A binder for this site on Lentibacillus NrdH-redoxin must engage a polar surface rich in carboxylates and amides. Such groups are well solvated, so burying them costs energy unless hydrogen bonds or opposite charges replace the displaced water.

Target sequence: MSDQEVIVYTSENSEQCQSLLGKLNQWDIDYKQRNVTENREYLNELQEEGIYGTPATFVNKKVVLGNQVNKIKHALGMMDNYQSYSSFSK

Starting nanobody (VHH): EVQLVESGGGVVQPGGSLRLSCVASRISFSSSTMAWYRQTPGNQRDWLATIYSSGSPYYADSVKGRFTVSRDNAKNTVYLQMNSLRPEDTALYYCRDTTEAYWGQGTLVTVSS

Here is the predicted structure of the unmutated complex.
Amino acid sequence: MSDQEVIVYTSENSEQCQSLLGKLNQWDIDYKQRNVTENREYLNELQEEGIYGTPATFVNKKVVLGNQVNKIKHALGMMDNYQSYSSFSK
Amino acid sequence: EVQLVESGGGVVQPGGSLRLSCVASRISFSSSTMAWYRQTPGNQRDWLATIYSSGSPYYADSVKGRFTVSRDNAKNTVYLQMNSLRPEDTALYYCRDTTEAYWGQGTLVTVSS
């Protein structure tokens, strides 16, 4: 977690964005939020990456478009948060 | 260098009210998105409310209708007005600059009879 950078581009009046932020908050992810409604430069940053919609979540260099919760979990490594003990203890 | 300092916490009876303040320094406050969270021992932080630089507020369902977030850009301050407080609102309350991911130190709110 401490080596990850999570940046979420969001629009102000988007239910999808609020839902995604709610999940990140529930997971206690320390993300940076870039509100494209308030700052056109954030919108320009997305468009430079060929992205024209929100939410867009960057986990380090990997991008996940839309409210794709499982893909974001995988990018954060949460799906691999075993019970690594049960695997290794065997 | 960046500091977010919460204040206004205390002990209050159920049904009571408190207003929390968060004073920010060394950030571009007028362009920042600010939020309030709370945390109980042994649990993850719960998001409560967000206020965009436009003044537009958003709330978690658990506090909608009871809590009001507001901001005063001239004072670099964000507020959380908490009404109809319940024992389950007992927590350490944090403000956050979500644009730059800075956290305050927290102010304690205890709701008990």
């Amino acid at each position: 977690m401490s080596d990850q950078e999570v940046i979420v581009y969001t629009s102000e009046n988007s239910e999808q964005c609020q839902s995604l932020l709610g999940k990140l908050n529930q997971w206690d992810i320390d993300y940076k939020q870039r509100n494209v409604t308030e700052n056109r430069e954030y919108l320009n940053e997305l468009q430079e990456e060929g992205i024209y919609g929100t939410p867009a979540t960057f986990v380090n260099k990997k991008v996940v478009l839309g409210n794709q919760v499982n893909k974001i979990k995988h990018a954060l490594g949460m799906m691999d948060n075993y019970q690594s003990y049960s695997s290794f203890s065997k | 260098e960046v500091q977010l300092v919460e204040s206004g916490g205390g002990v209050v009876q159920p049904g009571g009210s408190l207003r929390l303040s968060c004073v920010a320094s060394r950030i571009s406050f007028s362009s920042s998105t600010m939020a309030w969270y709370r945390q109980t021992p042994g649990n993850q932080r719960d998001w409560l409310a967000t206020i965009y630089s436009s003044g537009s507020p958003y709330y978690a369902d658990s506090v909608k209708g009871r809590f009001t977030v507001s901001r005063d850009n001239a004072k670099n301050t964000v507020y959380l007005q908490m009404n109809s407080l319940r024992p389950e609102d007992t927590a350490l309350y944090y403000c956050r600059d979500t644009t730059e991911a800075y956290w305050g130190q927290g102010t304690l709110v205890t709701v008990s009879s």

All structures and binding effects described here are computed predictions, not experimental findings. Numbering is sequential along each chain and follows no antibody scheme.

Initially, the binder's CDR2 loop faces target Glu12, Gln18 and Glu38, while CDR3 runs along target Asp30 to Gln33. Each design is built from the baseline, the best design so far, and its replacements carry forward only if it improves on that baseline.

## Design 1

Together, Y52R, S53R, Y58T and T99A weaken predicted binding. Binder Tyr52 hydrogen-bonds to target Gln18 and Gln33, and binder Tyr58 rests against that same Gln18. The variant has no reliable pose, plausibly because both rings are lost.

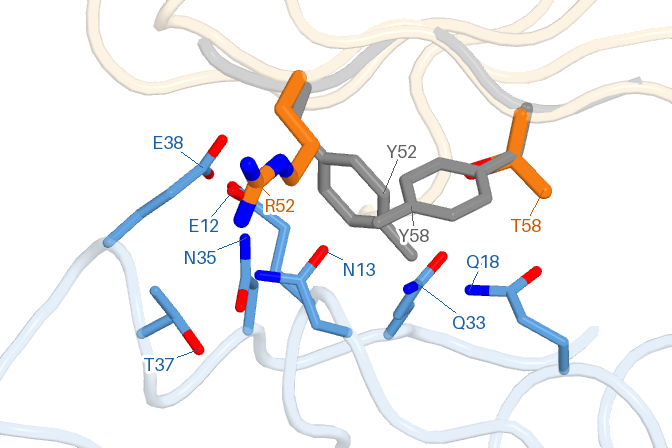
Y52R and Y58T overlaid on the baseline pose near target Glu12, Gln18 and Gln33, with old side chains gray, new ones orange and target residues blue. The close-ups each come from a single predicted structure, whose polar contacts are dashed; the text counts only contacts that most of the models share.

## Design 2

Applying S31T, S53D, T99M and A101V is predicted to yield a looser binder. Binder Ser53 hydrogen-bonds to target Glu38, which aspartate could repel, although the variant's placement is too uncertain to show this.

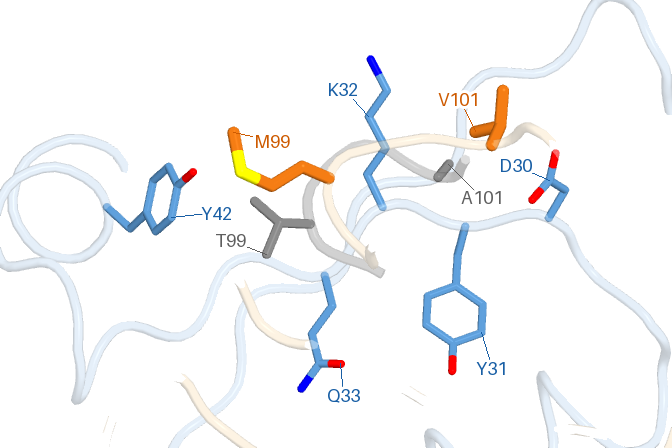
T99M and A101V overlaid on the baseline pose near target Asp30, Lys32 and Tyr42.

## Design 3

According to the prediction, the M34V, S53L and T99D variant binds worse than the baseline. No dependable complex emerges. One possible cause is that leucine cannot reproduce the serine's hydrogen bond to target Glu38.

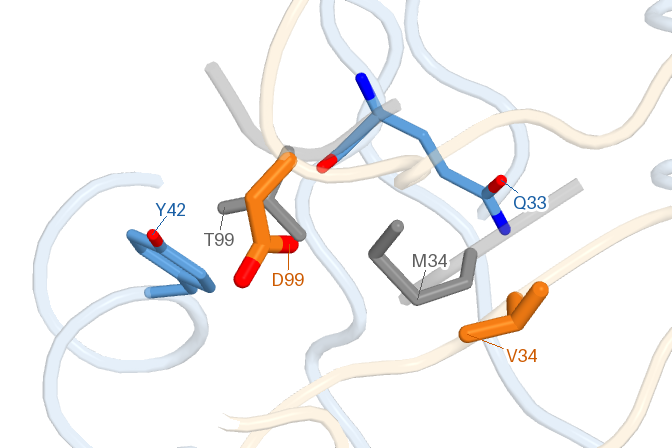
T99D and M34V with target Gln33 and Tyr42.

## Design 4

The S53T, S54R and T99A variant is a poorer binder in the model. Binder Ser54 hydrogen-bonds to target Glu12 and, through backbone, Glu38. Arginine has a suitable charge but may be too bulky here; its contacts are unresolved.

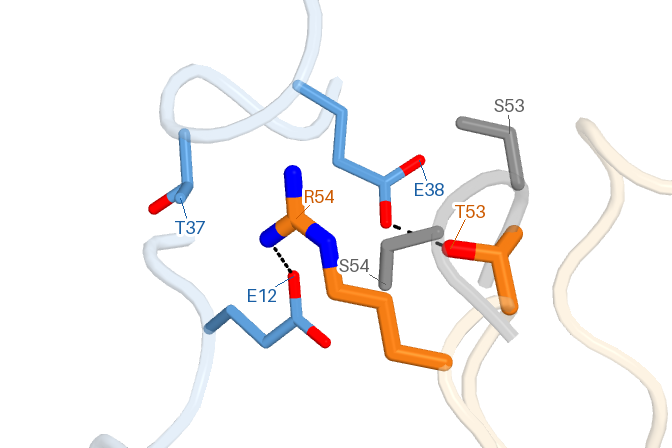
S54R and S53T with target Glu12, Thr37 and Glu38.

## Design 5

Carrying Y52G, Y58Q and E100Q, the binder is expected to underperform the baseline. It cannot be placed with confidence. Glycine removes the ring lying against target Glu12 and Asn35, while glutamine replaces the one against target Gln18, so lost packing is a likely contributor.

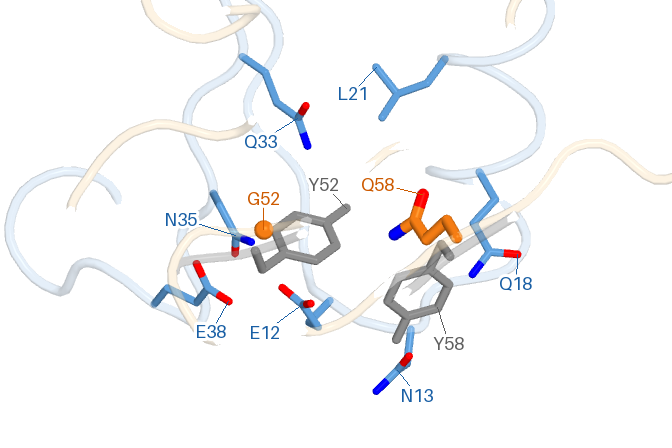
Y52G and Y58Q with target Glu12, Gln18, Gln33 and Asn35.

## Design 6

Combining T33S, S53K, S56D and A101P reduces computed binding. The bound geometry is uncertain. Aspartate puts negative charge where binder Ser56 hydrogen-bonds to target Glu12, and proline may distort CDR3.

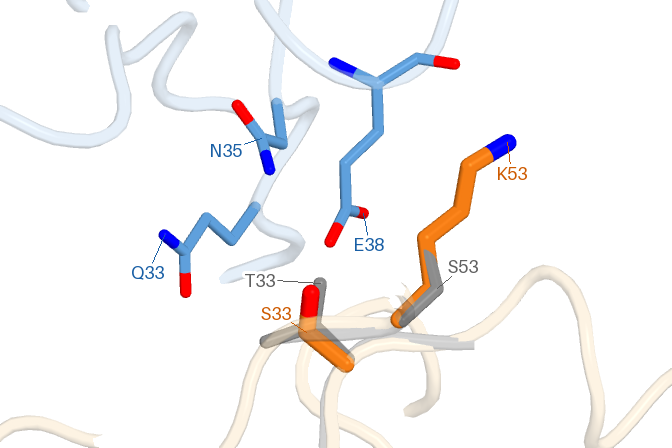
S53K and T33S overlaid on the baseline pose near target Gln33, Asn35 and Glu38.

## Design 7

Introducing S53H, R96F and T99H gives a looser modelled binder. Binder Arg96 forms a salt bridge with target Asp30 and a hydrogen bond to the backbone of target Tyr31. Phenylalanine can supply neither, which may explain why no clear binding mode appears.

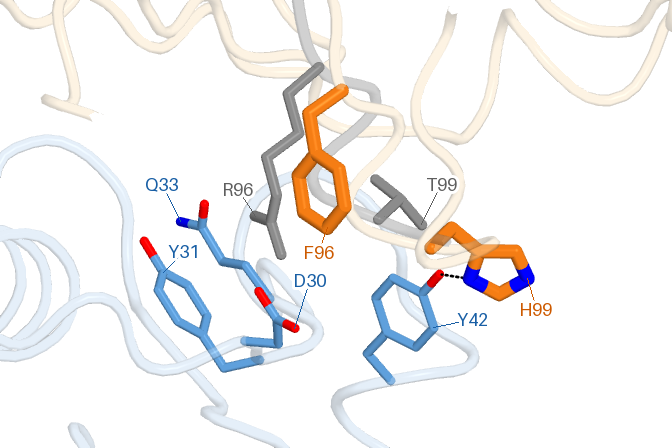
R96F and T99H with target Asp30, Tyr31 and Tyr42.

## Design 8

The prediction has the Y52R, T98A and E100D variant binding less well than the baseline. Its pose is undetermined. Besides losing the Tyr52 ring, the binder loses the hydroxyl of Thr98, and both changes could weaken its hold on target Gln33.

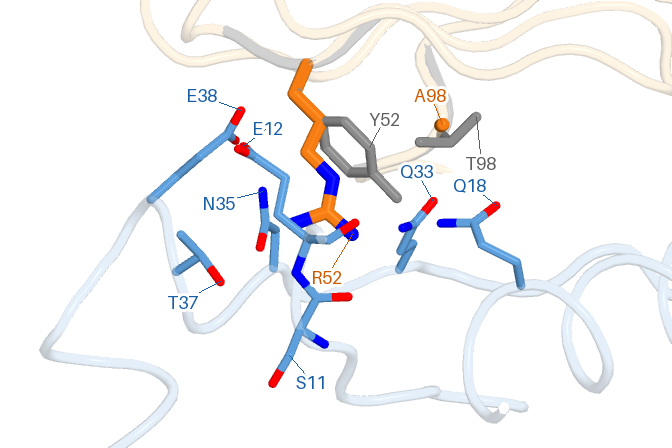
Y52R and T98A overlaid on the baseline pose near target Glu12, Gln18 and Gln33.

## Design 9

With Y52R, T98D and T99W, the nanobody is a worse predicted binder. New contacts cannot be assigned. Every design replacing binder Tyr52 so far fares worse, suggesting that its packing and hydrogen bonds matter, though none changes it alone.

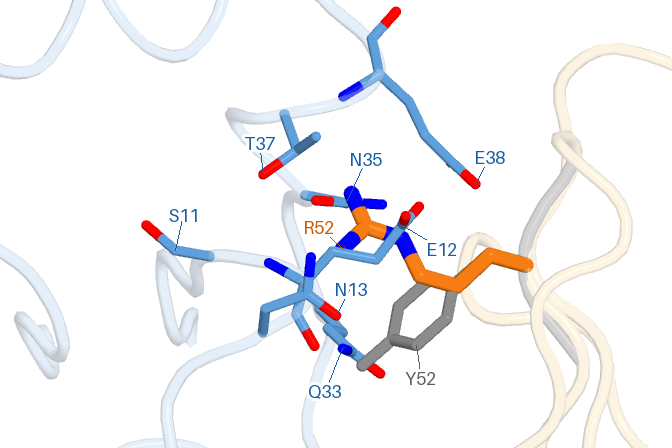
Y52R overlaid on the baseline pose near target Glu12, Gln33 and Asn35.

## Design 10

The binder carrying S53R and A101G outperforms the baseline in predicted binding and takes its place. Where serine hydrogen-bonds to target Glu38, binder Arg53 lies along that residue, bonds to its backbone and reaches target Asn39. Binder Gly101 only grazes target Lys32, and binder Ser54 loses its bond to target Glu12. A long cation plausibly suits this acidic patch, but the glycine may also contribute.

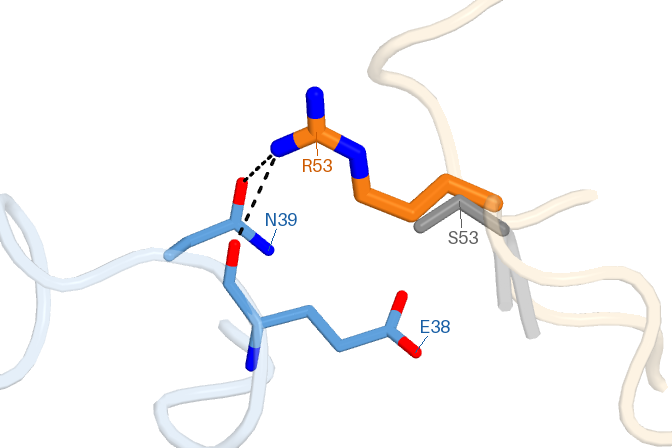
S53R with target Glu38 and Asn39.

## Design 11

T98D sharply weakens predicted binding. Binder Thr98 pairs backbone to backbone with target Gln33, whereas the variant has no trustworthy pose. The β-branched threonine may support an extended backbone better than aspartate does in this sequence context.

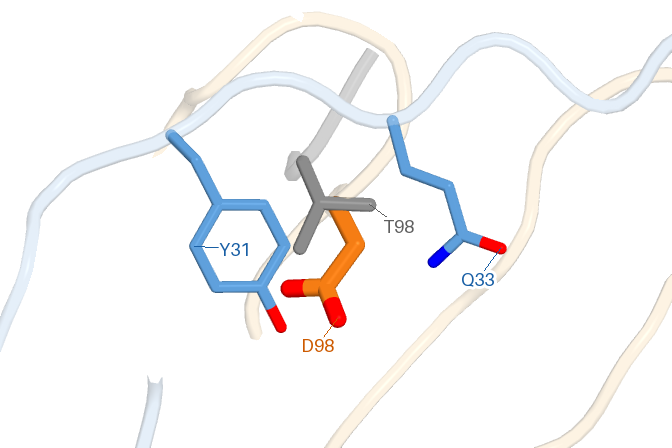
T98D with target Tyr31 and Gln33.

## Design 12

Applying T33I, Y58W and E100D yields a tighter predicted binder, which becomes the baseline. Binder Ile33 packs against target Gln33 and Asn35, which threonine only brushes. Binder Trp58 trades the tyrosine's hydrogen bonds to target Asn13 for packing against target Glu15 and Gln18, while binder Asp100 stays peripheral. Binder Ser54 and Ser56 also regain bonds to target Glu12. Better surface fit is a reasonable explanation, though no single replacement can be credited.

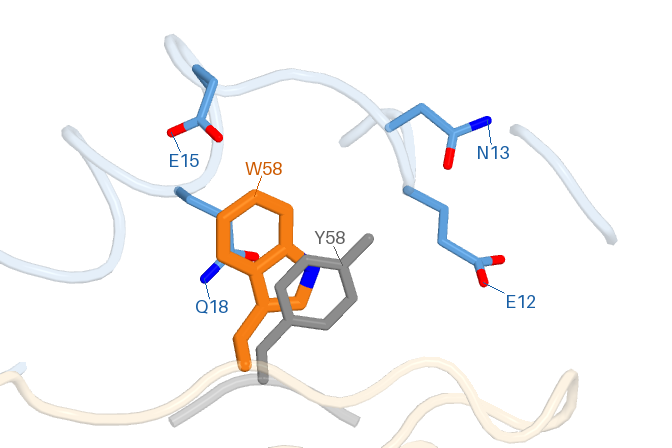
Y58W with target Asn13, Glu15 and Gln18.

## Design 13

According to the model, the I33F, S56K, T98I and G101K variant binds far worse than the baseline. No convincing complex forms. Larger side chains at binder positions 33 and 98 may crowd target Gln33, and lysine removes the hydroxyl that bonds to target Glu12.

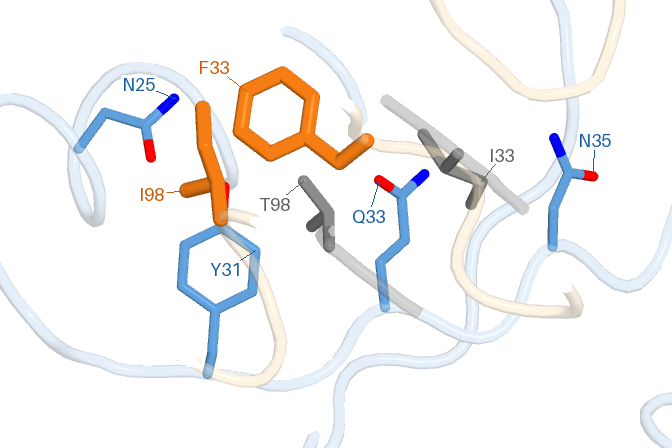
I33F and T98I with target Tyr31, Gln33 and Asn35.

## Design 14

The T99Q variant is a better predicted binder and becomes the baseline. Both threonine and glutamine make a backbone hydrogen bond with target Arg34, so the contacts do not explain the gain.

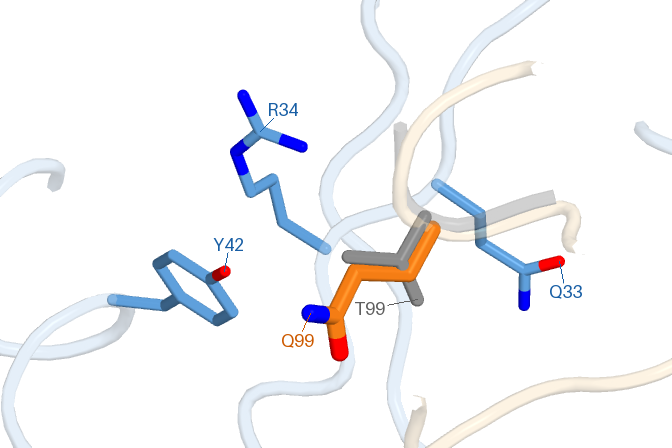
T99Q with target Gln33, Arg34 and Tyr42.

## Design 15

Bearing S28T and T98D, the binder falls short of the baseline in computed binding. Binder residue 28 makes no persistent contact before or after. Binder Asp98 keeps the backbone pairing with target Gln33 but loses the threonine's packing against target Tyr31 and Gln33, a possible cost. Target Asp30 also exchanges its salt bridge with binder Arg45 for one with Arg96, and loses packing from binder Trp103.

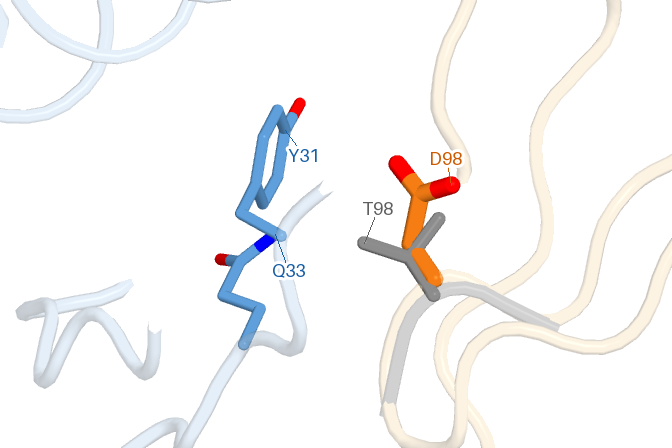
T98D with target Tyr31 and Gln33.

## Design 16

Together, S28T, F29S, M34V and T98D strengthen predicted binding, and all are carried forward. Binder Asp98 again keeps only the backbone pairing, and binder Arg96 again bridges to target Asp30. The difference from Design 15 is the pair F29S and M34V, neither of which steadily contacts the target. They may act by reshaping CDR1 or its support, but the contacts do not account for the reversal.

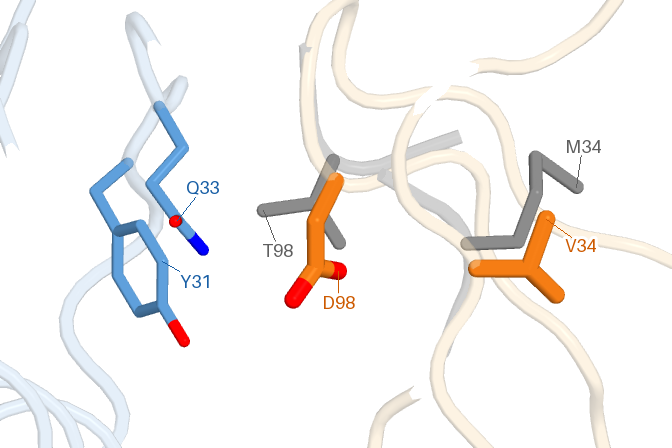
T98D and M34V with target Tyr31 and Gln33.

## Design 17

S54N is predicted to yield a much looser binder. Asparagine retains the serine's hydrogen bond to target Glu12, but binder Ser56 and Trp58 both lose theirs to that residue. The larger amide probably disturbs the neighbouring network, and new packing of binder Tyr37 against target Asn25 does not compensate.

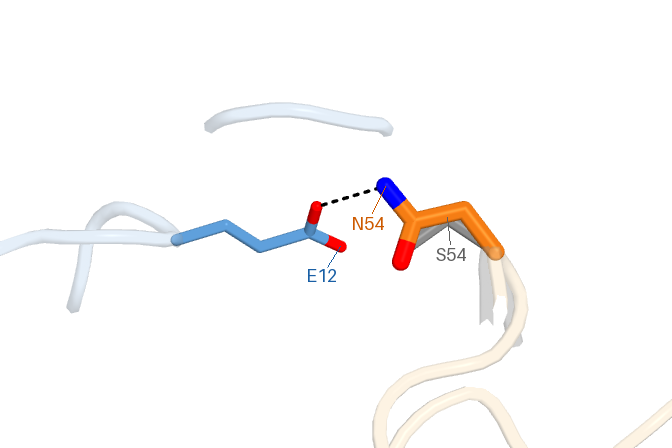
S54N with target Glu12.

## The resulting interface

Design 16 is the best overall, with a confidently modelled interface and far better predicted binding than the start. It carries S28T, F29S, T33I, M34V, S53R, Y58W, T98D, T99Q, E100D and A101G.

Final sequence: EVQLVESGGGVVQPGGSLRLSCVASRITSSSSIVAWYRQTPGNQRDWLATIYRSGSPWYADSVKGRFTVSRDNAKNTVYLQMNSLRPEDTALYYCRDDQDGYWGQGTLVTVSS

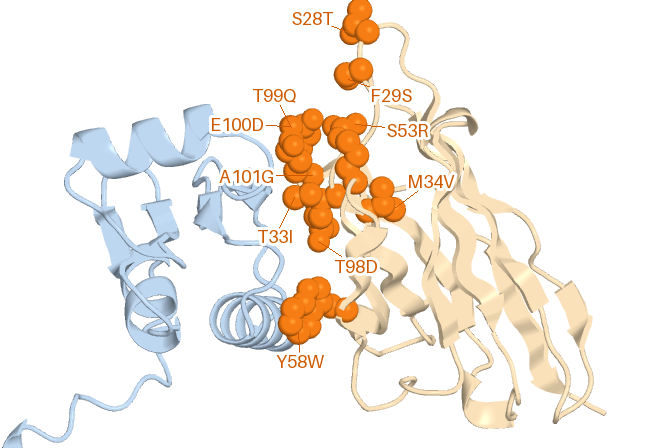
The final complex, with the target pale blue, the binder pale orange and side chains that differ from the start shown as orange spheres.

The predictions favor a CDR2 that combines aromatic packing with well-placed hydrogen-bond donors. Binder Tyr52 covers target Glu12, Gln33 and Asn35, and binder Trp58 covers target Asn13 to Glu15 and Gln18. Small serines at binder positions 54 and 56 bond to target Glu12, while binder Arg53 forms a salt bridge with target Glu38.

Elsewhere, the favored binder sets Ile33 against target Gln33, framework Tyr37 and Trp47 at target Asn25, and Arg96 opposite target Asp30. Binder positions 98 and 99 hold the target strand through backbone bonds, with glutamine preferred to threonine at 99. Aspartate at 98 appears in an improved design only alongside F29S and M34V.

The predictions argue against enlarging binder Ser54 or introducing T98D alone. More tentatively, since those replacements come in groups, they disfavor removing binder Tyr52 or Arg96, crowding target Gln33, and placing acidic side chains opposite target Glu12 or Glu38.